Computed effects of sequence changes in a 63-residue minibinder against a DUF4468 domain-containing protein from Flavobacterium

Target, DUF4468 domain-containing protein: MRYNFFYSIMISILFLNNFYSQKLTENKIDEFTKQSIQKTSWETLFSTMKGTSYFRISKIDNILFIQLKFRLNDGFETKSFSIEKDQELMFKTKEGEIITLKNLKSTVTCVGCGAISFNASQALGIEVSYQMSEEQFNVLKNSFLEKIRIYTDVDYKEFEIKKKNALLFTDSLKLIH
Binder, starting design: SAEIERLFARLSPDQRERLQRARRIMAGHKETGKPFTPGEDEFVDAALAEPDLWALIEAARRQ

The two are predicted to dock like this:
Amino acid sequence: MRYNFFYSIMISILFLNNFYSQKLTENKIDEFTKQSIQKTSWETLFSTMKGTSYFRISKIDNILFIQLKFRLNDGFETKSFSIEKDQELMFKTKEGEIITLKNLKSTVTCVGCGAISFNASQALGIEVSYQMSEEQFNVLKNSFLEKIRIYTDVDYKEFEIKKKNALLFTDSLKLIH
Amino acid sequence: SAEIERLFARLSPDQRERLQRARRIMAGHKETGKPFTPGEDEFVDAALAEPDLWALIEAARRQ
Repeated sequence: MRYNFFYSIMISILFLNNFYSQKLTENKIDEFTKQSIQKTSWETLFSTMKGTSYFRISKIDNILFIQLKFRLNDGFETKSFSIEKDQELMFKTKEGEIITLKNLKSTVTCVGCGAISFNASQALGIEVSYQMSEEQFNVLKNSFLEKIRIYTDVDYKEFEIKKKNALLFTDSLKLIH
Repeated sequence: SAEIERLFARLSPDQRERLQRARRIMAGHKETGKPFTPGEDEFVDAALAEPDLWALIEAARRQ
């Protein structure tokens, strides 16, 4: 049984390191623009009674983005808000790093927005893109998220990130080359 | 790596089984894109809350 034990350790280590290789939904060169495009699948960042958020990592040539969808649950938050250009998305990592990204474009919540599939929900949602530098990308790629803060025109919103979702976030970043 | 091997050697057989099951659940999710079931959510959340399992995952991911 010591033989199987040692072999199991090696398989476990290899399997953990290979999680990220199968989740890109786009990995191509655009035929018209000749740009290199990489995009991950949408994944859940958090899901709480107040709302649900999804993320995707995108790289177009040398420009890196985190795309965020955020949807408020019906009956909890009903007022429209905006996320203005340059308003912050802040990450706190379990390692103690603080990373601040800025919104690329002013965007307002809309009914039915922020979902990853079609649905008839009356909930407000929003989709925004946050650009990151290569240095910020590398810090996040080697860290685990603990908490995020999203600034809006009326307030900021904070969410704890479960370890399961932090793994998915870090693994999604590791898919981008 | 020597650190990962040392951390894994400290795990009990039950902890190793929970780690393997959590890995299978995570891998299945990433391969299929299907949402976690409530049972899978609860199992993975509990497994990752164990300090000894989390320490190993952190060491493996930092490579």

The structures and binding effects in this document are computational predictions; none was measured in a laboratory.

1. K30M + I57L was built on the starting design, the first "best design so far". Lys30, in the binder's second helix, packed on target Leu168, and Ile57, in its fourth helix, packed on target Leu167. The mutant was a poorer predicted binder, so neither change was kept. Met30 still reached target Leu168 and added Tyr20, while Leu57 moved to target Phe19. Contacts were exchanged rather than lost, so they do not clearly explain the decline.

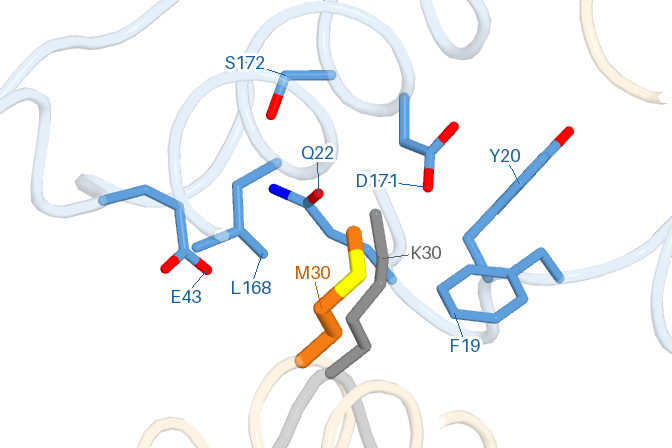
Close-up of K30M, with the old side chain in gray, the new one in orange and target residues, including Tyr20 and Leu168, in blue. In every panel, a dashed line is a polar contact in that particular model; a bond that most other predictions lack is treated as absent in the text.

2. W54Q replaced a large aromatic residue in the binder's fourth helix. Trp54 packed on target Lys94, Phe144, Lys163 and Leu167. Computed binding went down sharply, and the starting design remained the best so far. The model gave no reliable placement for the mutant, so no new contacts can be described. A likely reason is that Gln is too small and too polar to replace the broad nonpolar surface of Trp.

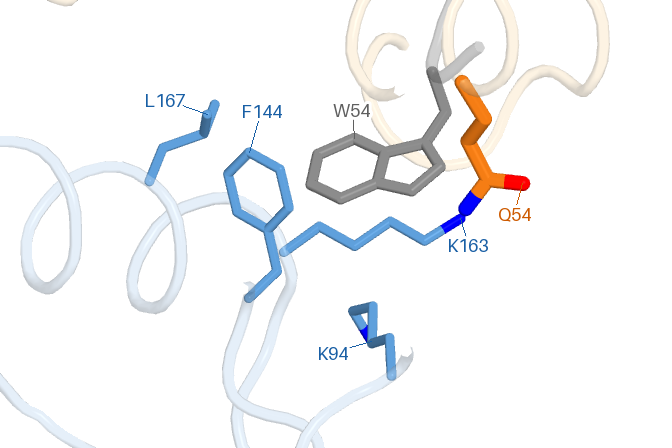
Close-up of W54Q, laid onto the earlier design's pose, with target Lys94, Phe144, Lys163 and Leu167.

3. A27S + K30R changed two positions in the binder's second helix. Ala27 packed on target Phe19, and Lys30 on target Leu168. The mutant was predicted to be beneficial and became the best design so far, carrying both changes forward. Ser27 formed a hydrogen bond with target Asn17, while Arg30 packed on target Gln22 and formed a salt bridge with target Asp171. The binder's pose also shifted. The added polar and charged contacts may have helped, but the two changes were not separated.

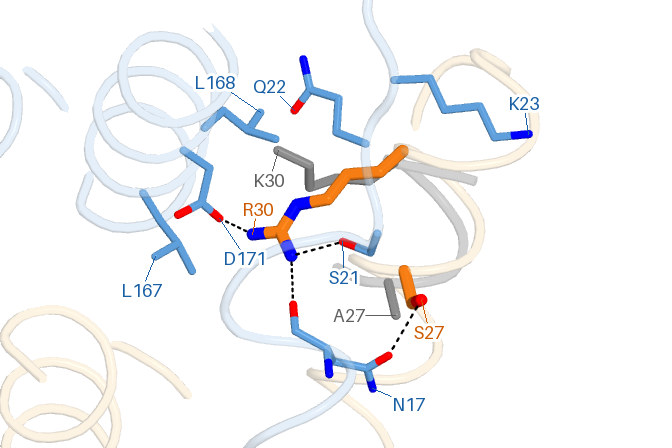
Close-up of K30R and A27S, with target residues including Asn17, Gln22 and Asp171.

4. R30K + E58L + R61F combined one change in the second helix with two in the fourth. Arg30 held its contacts with target Gln22 and Asp171. Glu58 packed on target Phe144 but lay near the like-charged Glu95 of the target. Arg61 packed on target Asn18, Phe144, Leu167 and Asp171, with a hydrogen bond to Asn18 and a salt bridge to Asp171. The mutant was predicted to be harmful and was set aside. Lys30 kept the salt bridge and Leu58 kept target Phe144; Phe61 packed on target Phe19, Phe144, Leu167, Thr170 and Asp171. Phe61 cannot form the polar links of Arg61, which may have contributed, although the three changes came together.

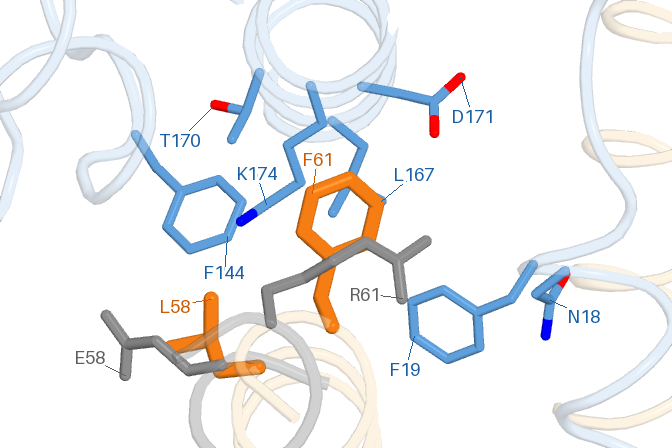
Close-up of R61F and E58L, with target residues including Phe19, Phe144, Leu167 and Asp171.

5. R61Y tested the same fourth-helix position alone. As before, Arg61 combined packing on target Phe144 and Leu167 with a salt bridge to target Asp171. Computed binding went up, and R61Y joined A27S and K30R in the best design so far. Tyr61 packed on target Phe144, Leu167, Thr170 and Asp171 and formed a hydrogen bond with Asp171. The pose shifted, and binder Leu48 and Trp54 both gained packing on target Leu167. Tyr probably suits this site because it offers an aromatic face together with a polar hydroxyl.

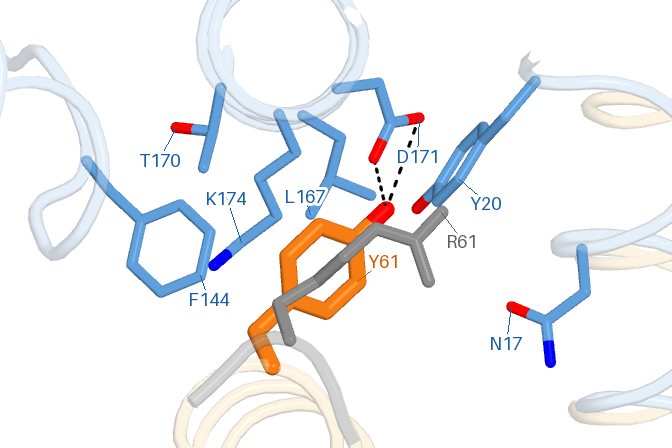
Close-up of R61Y, with target residues including Phe144, Leu167, Thr170 and Asp171.

6. M26E + F36Y + E58D altered the second helix, a loop and the fourth helix. Met26 packed on target Lys164, Leu167 and Leu168; Phe36 packed on target Lys164 and Leu168; Glu58 packed on target Phe144, close to Glu95. The mutant was predicted to be strongly deleterious, and the best design so far stood. Its placement on the target was not reliable, so the new side chains have no dependable contacts to report. A charged Glu26 would fit poorly against the two target leucines, but the separate contributions remain unknown.

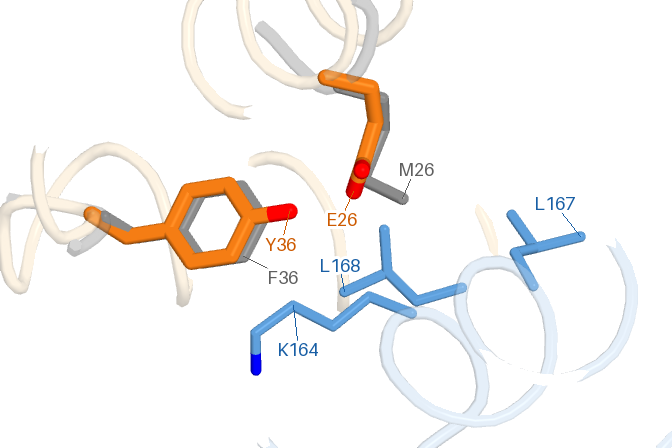
Close-up of M26E and F36Y, laid onto the earlier design's pose, with target Lys164, Leu167 and Leu168.

7. D45E lengthened an acidic side chain in the binder's third helix by one carbon. Asp45 formed salt bridges with target Lys162 and Lys164. The change was predicted to be harmful and was not kept. Glu45 packed on target Lys162 and formed a hydrogen bond to the backbone of Lys164, but neither salt bridge remained. The negative charge was still present, so the longer side chain probably placed it less favorably between the two lysines.

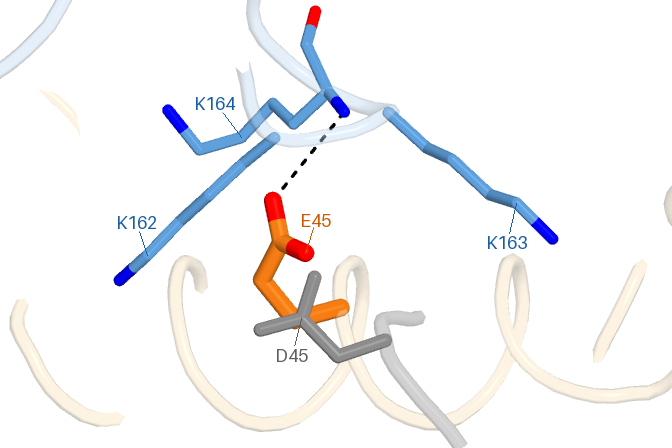
Close-up of D45E, with target Lys162, Lys163 and Lys164.

8. E5D shortened an acidic residue in the binder's first helix. Glu5 packed on target Phe5. The change was predicted to be neutral, and the best design so far was unchanged. Asp5 exchanged that packing for hydrogen bonds with the backbone and side chain of target Ser8. The gain in polar contact may simply have offset the lost packing.

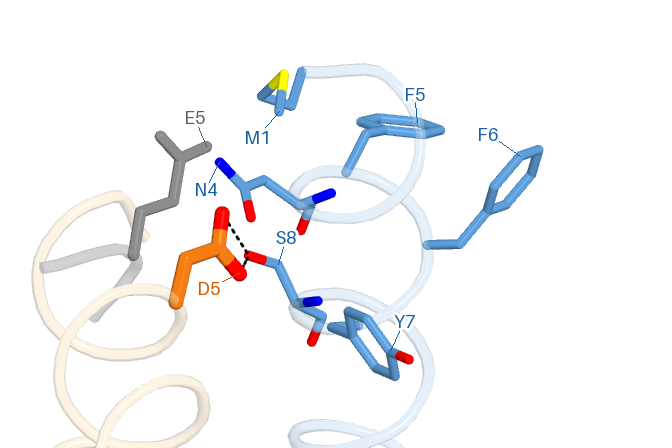
Close-up of E5D, with target residues including Phe5 and Ser8.

9. E5K reversed the charge at the same first-helix position, where Glu5 again started from packing on target Phe5. Computed binding stayed about the same, and Glu5 was retained. Lys5 made no lasting contact with the target. Since losing the contact and reversing the charge cost so little, this position probably contributes little to predicted binding.

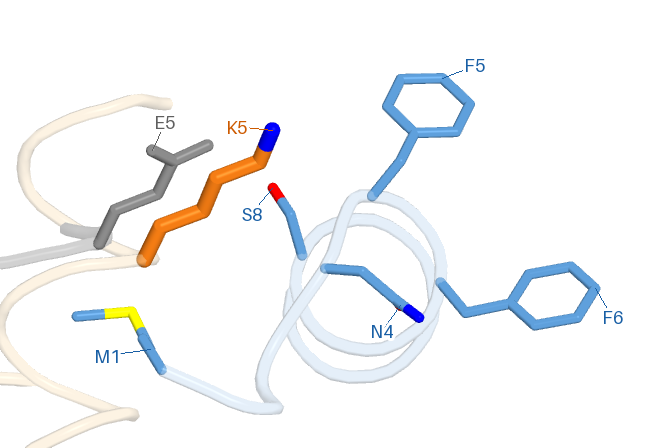
Close-up of E5K, with target residues including Asn4, Phe5 and Ser8.

10. E5L + F36Y + Y61L changed the first helix, the loop and the fourth helix. Glu5 packed on target Phe5, Phe36 on target Lys164 and Leu168, and Tyr61 on target Phe144, Leu167, Thr170 and Asp171, with a hydrogen bond to Asp171. The mutant was a much poorer predicted binder and was not carried forward. Leu5 packed on target Ile13, Tyr36 kept only Lys164, and Leu61 kept only Phe144 and Leu167. The pose shifted, and binder Met26 lost target Leu167 and Leu168. Leu61 lacks both the aromatic ring and the hydroxyl of Tyr61, a plausible part of the loss, though not an isolated one.

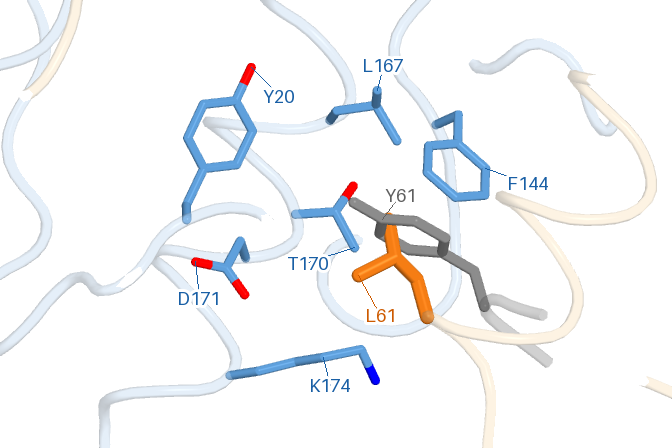
Close-up of Y61L, with target residues including Phe144, Leu167, Thr170 and Asp171.

11. I4V + R23K made conservative changes in the first and second helices. Neither Ile4 nor Arg23 had a lasting target contact in the best design so far. The mutant was predicted to be neutral, and neither change was kept. Val4 packed on target Phe15, and Lys23 packed on target Leu14, Asn17 and Asn18. The pose shifted, with binder Arg16 gaining contact with target Tyr7 while Glu5 exchanged Phe5 for Ile11. Why these added contacts brought no predicted gain is not clear.

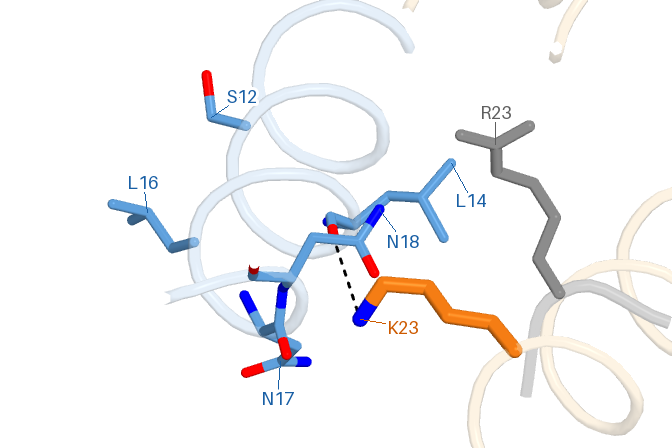
Close-up of R23K, with target residues including Leu14, Asn17 and Asn18.

12. F8L replaced an aromatic residue in the binder's first helix with a smaller nonpolar one. Phe8 had no lasting target contact in the best design so far. The change was predicted to be harmless but brought no gain, so Phe8 stayed. Leu8 packed on target Ile13, while the pose shifted and binder Glu5 lost target Phe5. Both side chains are nonpolar, which may be why the exchange was tolerated.

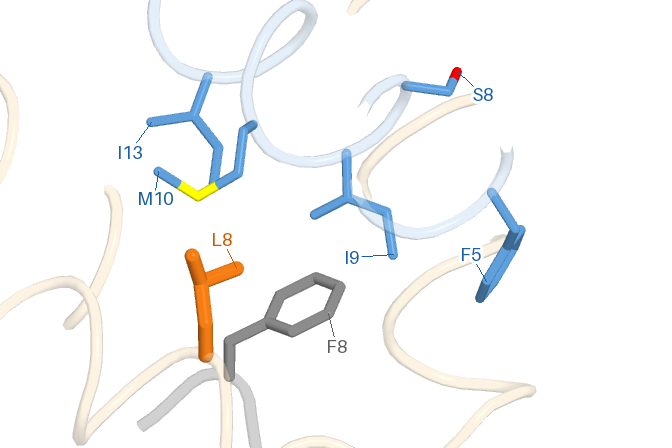
Close-up of F8L, with target residues including Phe5 and Ile13.

13. R23G + R30K + L56V changed two positions in the second helix and one in the fourth. Arg23 and Leu56 had no lasting target contacts; Arg30 packed on target Leu168 and formed a salt bridge with Asp171. The mutant was a better predicted binder and became the best design so far, with all three changes carried forward. Lys30 kept both of those contacts, packed on target Gln22, and formed side-chain hydrogen bonds to the backbone of target Phe15 and Asn17. Gly23 and Val56 made only marginal contact. Elsewhere, binder Leu19 gained target Ile11 and Gln20 gained Met10. The richer polar contacts of Lys30 may have helped, but the changes were not tested apart.

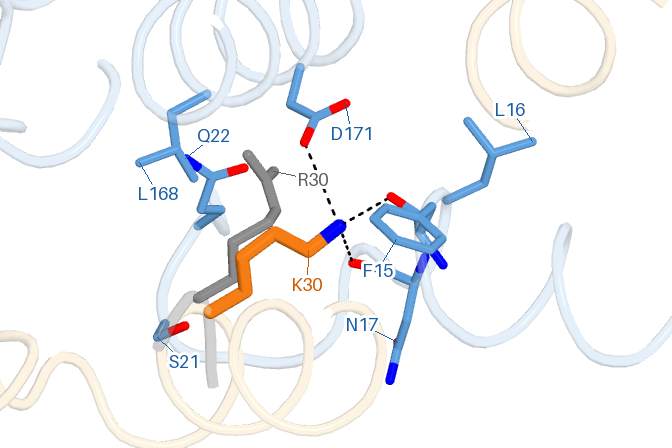
Close-up of R30K, with target residues including Phe15, Asn17, Gln22 and Asp171.

14. L19R put a long, charged side chain into the binder's second helix. Leu19 packed on target Ile11 and Phe15. Computed binding went down sharply, and Leu19 was retained. Arg19 found no lasting contact, and nearby first-helix contacts from binder Ile4, Glu5 and Phe8 were also lost. A positive charge is probably poorly suited to this nonpolar patch.

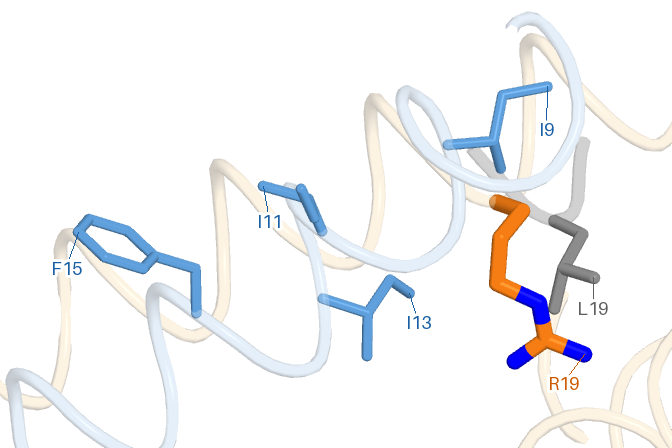
Close-up of L19R, with target Ile9, Ile11, Ile13 and Phe15.

15. M26W + K30Y placed two aromatic residues in the second helix. Met26 packed on target Lys164, Leu167 and Leu168. Lys30 had its salt bridge with target Asp171 and its hydrogen bonds to the target backbone. The mutant was predicted to be deleterious and was not kept. Trp26 retained all three packing partners and added a hydrogen bond to Asp171; Tyr30 also bonded to Asp171 and packed on Lys23. The pose shifted, and several first-helix contacts disappeared. Loss of the positive charge at position 30 is a possible reason, though Trp26 may also have contributed.

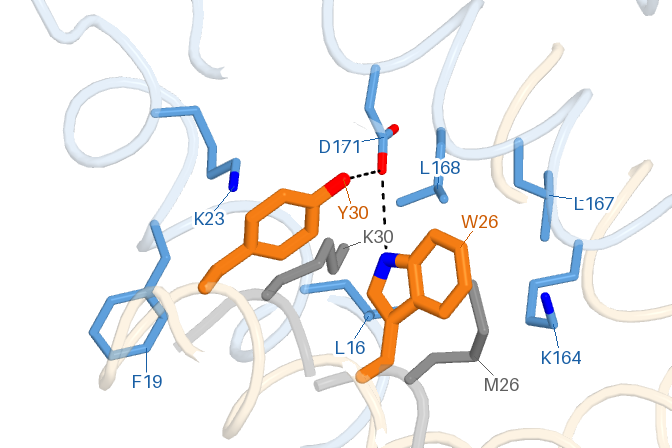
Close-up of K30Y and M26W, with target residues including Lys23, Lys164, Leu168 and Asp171.

16. I4A + F36D + I57L changed the first helix, the loop and the fourth helix. Ile4 packed on target Ser8, Phe36 on target Lys164 and Leu168, and Ile57 on target Phe15 and Leu167. The mutant was predicted to be strongly harmful, leaving the best design so far in place. No trustworthy pose was obtained, so its contacts cannot be compared. Asp36 would replace a nonpolar ring with a small charged group, which may have mattered, but the combination does not isolate it.

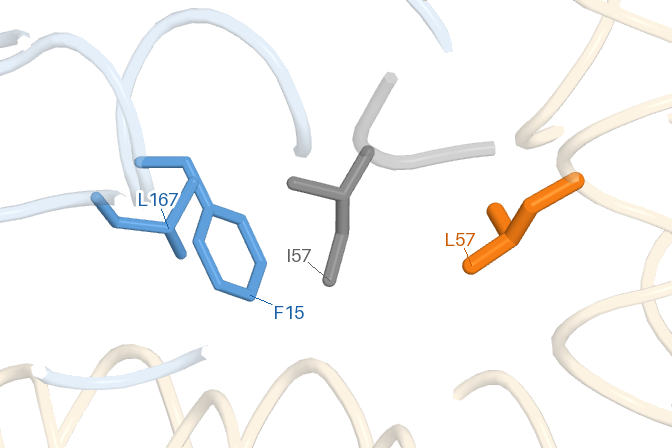
Close-up of I57L, laid onto the earlier design's pose, with target Phe15 and Leu167.

17. V44D introduced an acidic residue into the binder's third helix. Val44 packed on target Lys164. Despite the nearby lysine, the change was predicted to be strongly deleterious, and Val44 was kept. The model again could not place the mutant dependably. Asp may have sacrificed nonpolar packing without a compensating charge interaction, although the missing pose leaves this open.

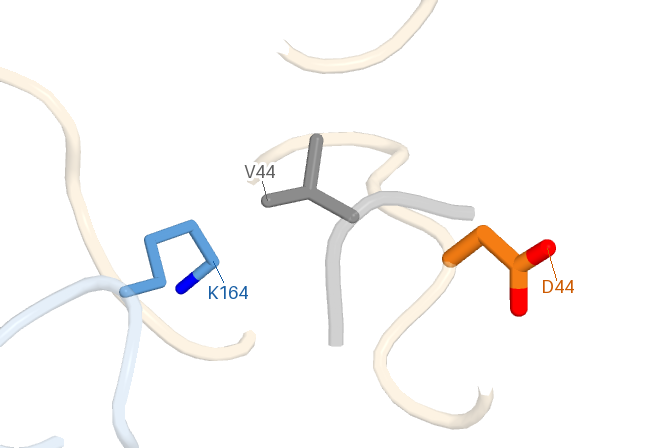
Close-up of V44D, laid onto the earlier design's pose, with target Lys164.

18. K30H tested the second-helix position alone. Lys30 combined a salt bridge to target Asp171 with packing on Gln22 and Leu168 and hydrogen bonds to the backbone of Phe15 and Asn17. The change was predicted to be harmful and was rejected. His30 packed on target Tyr20 and Asp171 and kept a hydrogen bond to Asp171, but the other contacts were gone. His is shorter than Lys and less reliably charged, which probably explains part of the loss.

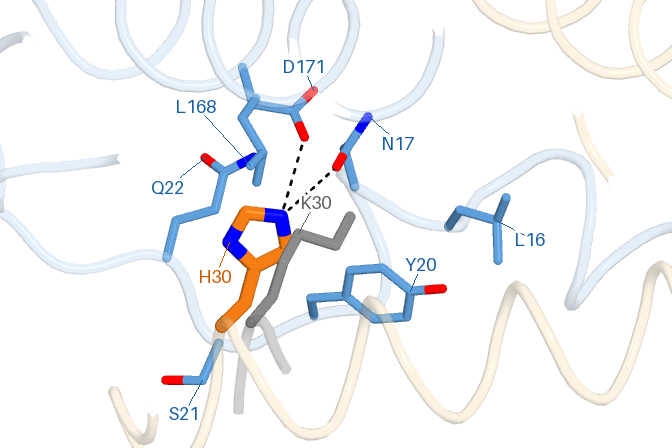
Close-up of K30H, with target residues including Asn17, Tyr20, Gln22 and Asp171.

19. E5N + Q20R + D41H changed the first, second and third helices. Glu5 packed on target Asn4 and Phe5, Gln20 packed on Met10, and Asp41 formed a salt bridge with Lys164. The mutant was predicted to be neutral, and none of its changes was kept. Asn5 formed hydrogen bonds to the backbone of target Asn4 and Ser8, Arg20 still packed on Met10, and His41 made a hydrogen bond with Lys164. Each position kept a target contact, which may account for the small net effect.

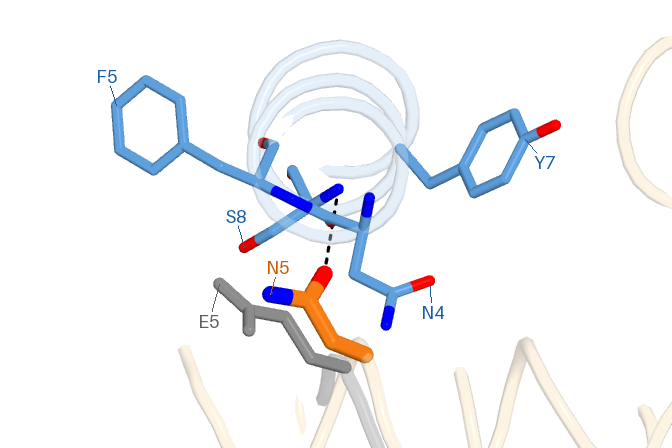
Close-up of E5N, with target Asn4, Phe5, Tyr7 and Ser8.

The best design overall was therefore the mutant of paragraph 13. Position 30 had returned to its original Lys, so the design differs from the start by R23G + A27S + L56V + R61Y. It was a far better predicted binder than the starting design.

Binder, final design: SAEIERLFARLSPDQRERLQRAGRIMSGHKETGKPFTPGEDEFVDAALAEPDLWAVIEAAYRQ

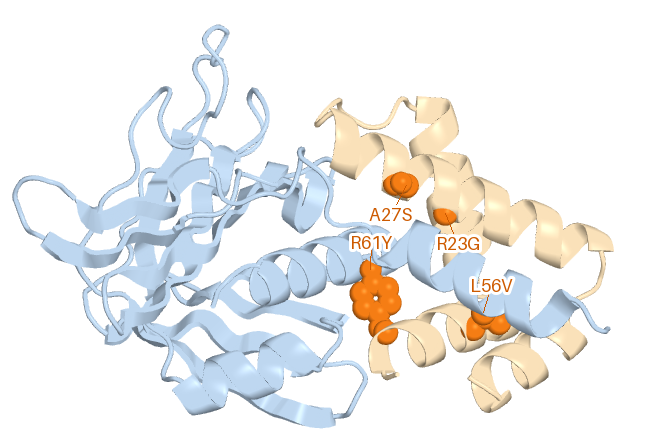
The whole final complex, with the target in pale blue, the binder in pale orange and the side chains that differ from the start as orange spheres.

What this target wants from a binder, according to the predictions, is a nonpolar core with well-placed charges around it. The clearest evidence favors Trp54 against target Phe144 and Leu167, Leu19 against Ile11 and Phe15, and Val44 beside Lys164; a polar or charged replacement at any of these was strongly unfavorable. At position 61, Tyr was favored over Arg, while Phe and Leu appeared only in poorer combinations. Asp45 was favored over the longer Glu near target Lys162 and Lys164. Position 30 favors a long, positively charged side chain near target Asp171: His was poorer alone, and Met and Tyr were poorer in combinations, but Lys and Arg were never compared in isolation. Met26, Phe36 and Ile57 also pack on the target's nonpolar surface, and every mutant that changed them fared worse, though never through a single change. Position 5 tolerated Asp and Lys, and position 8 tolerated Leu, so these sites offer more freedom. The predictions thus advise against placing charge in the nonpolar core, and against assuming that a retained or added contact will improve binding.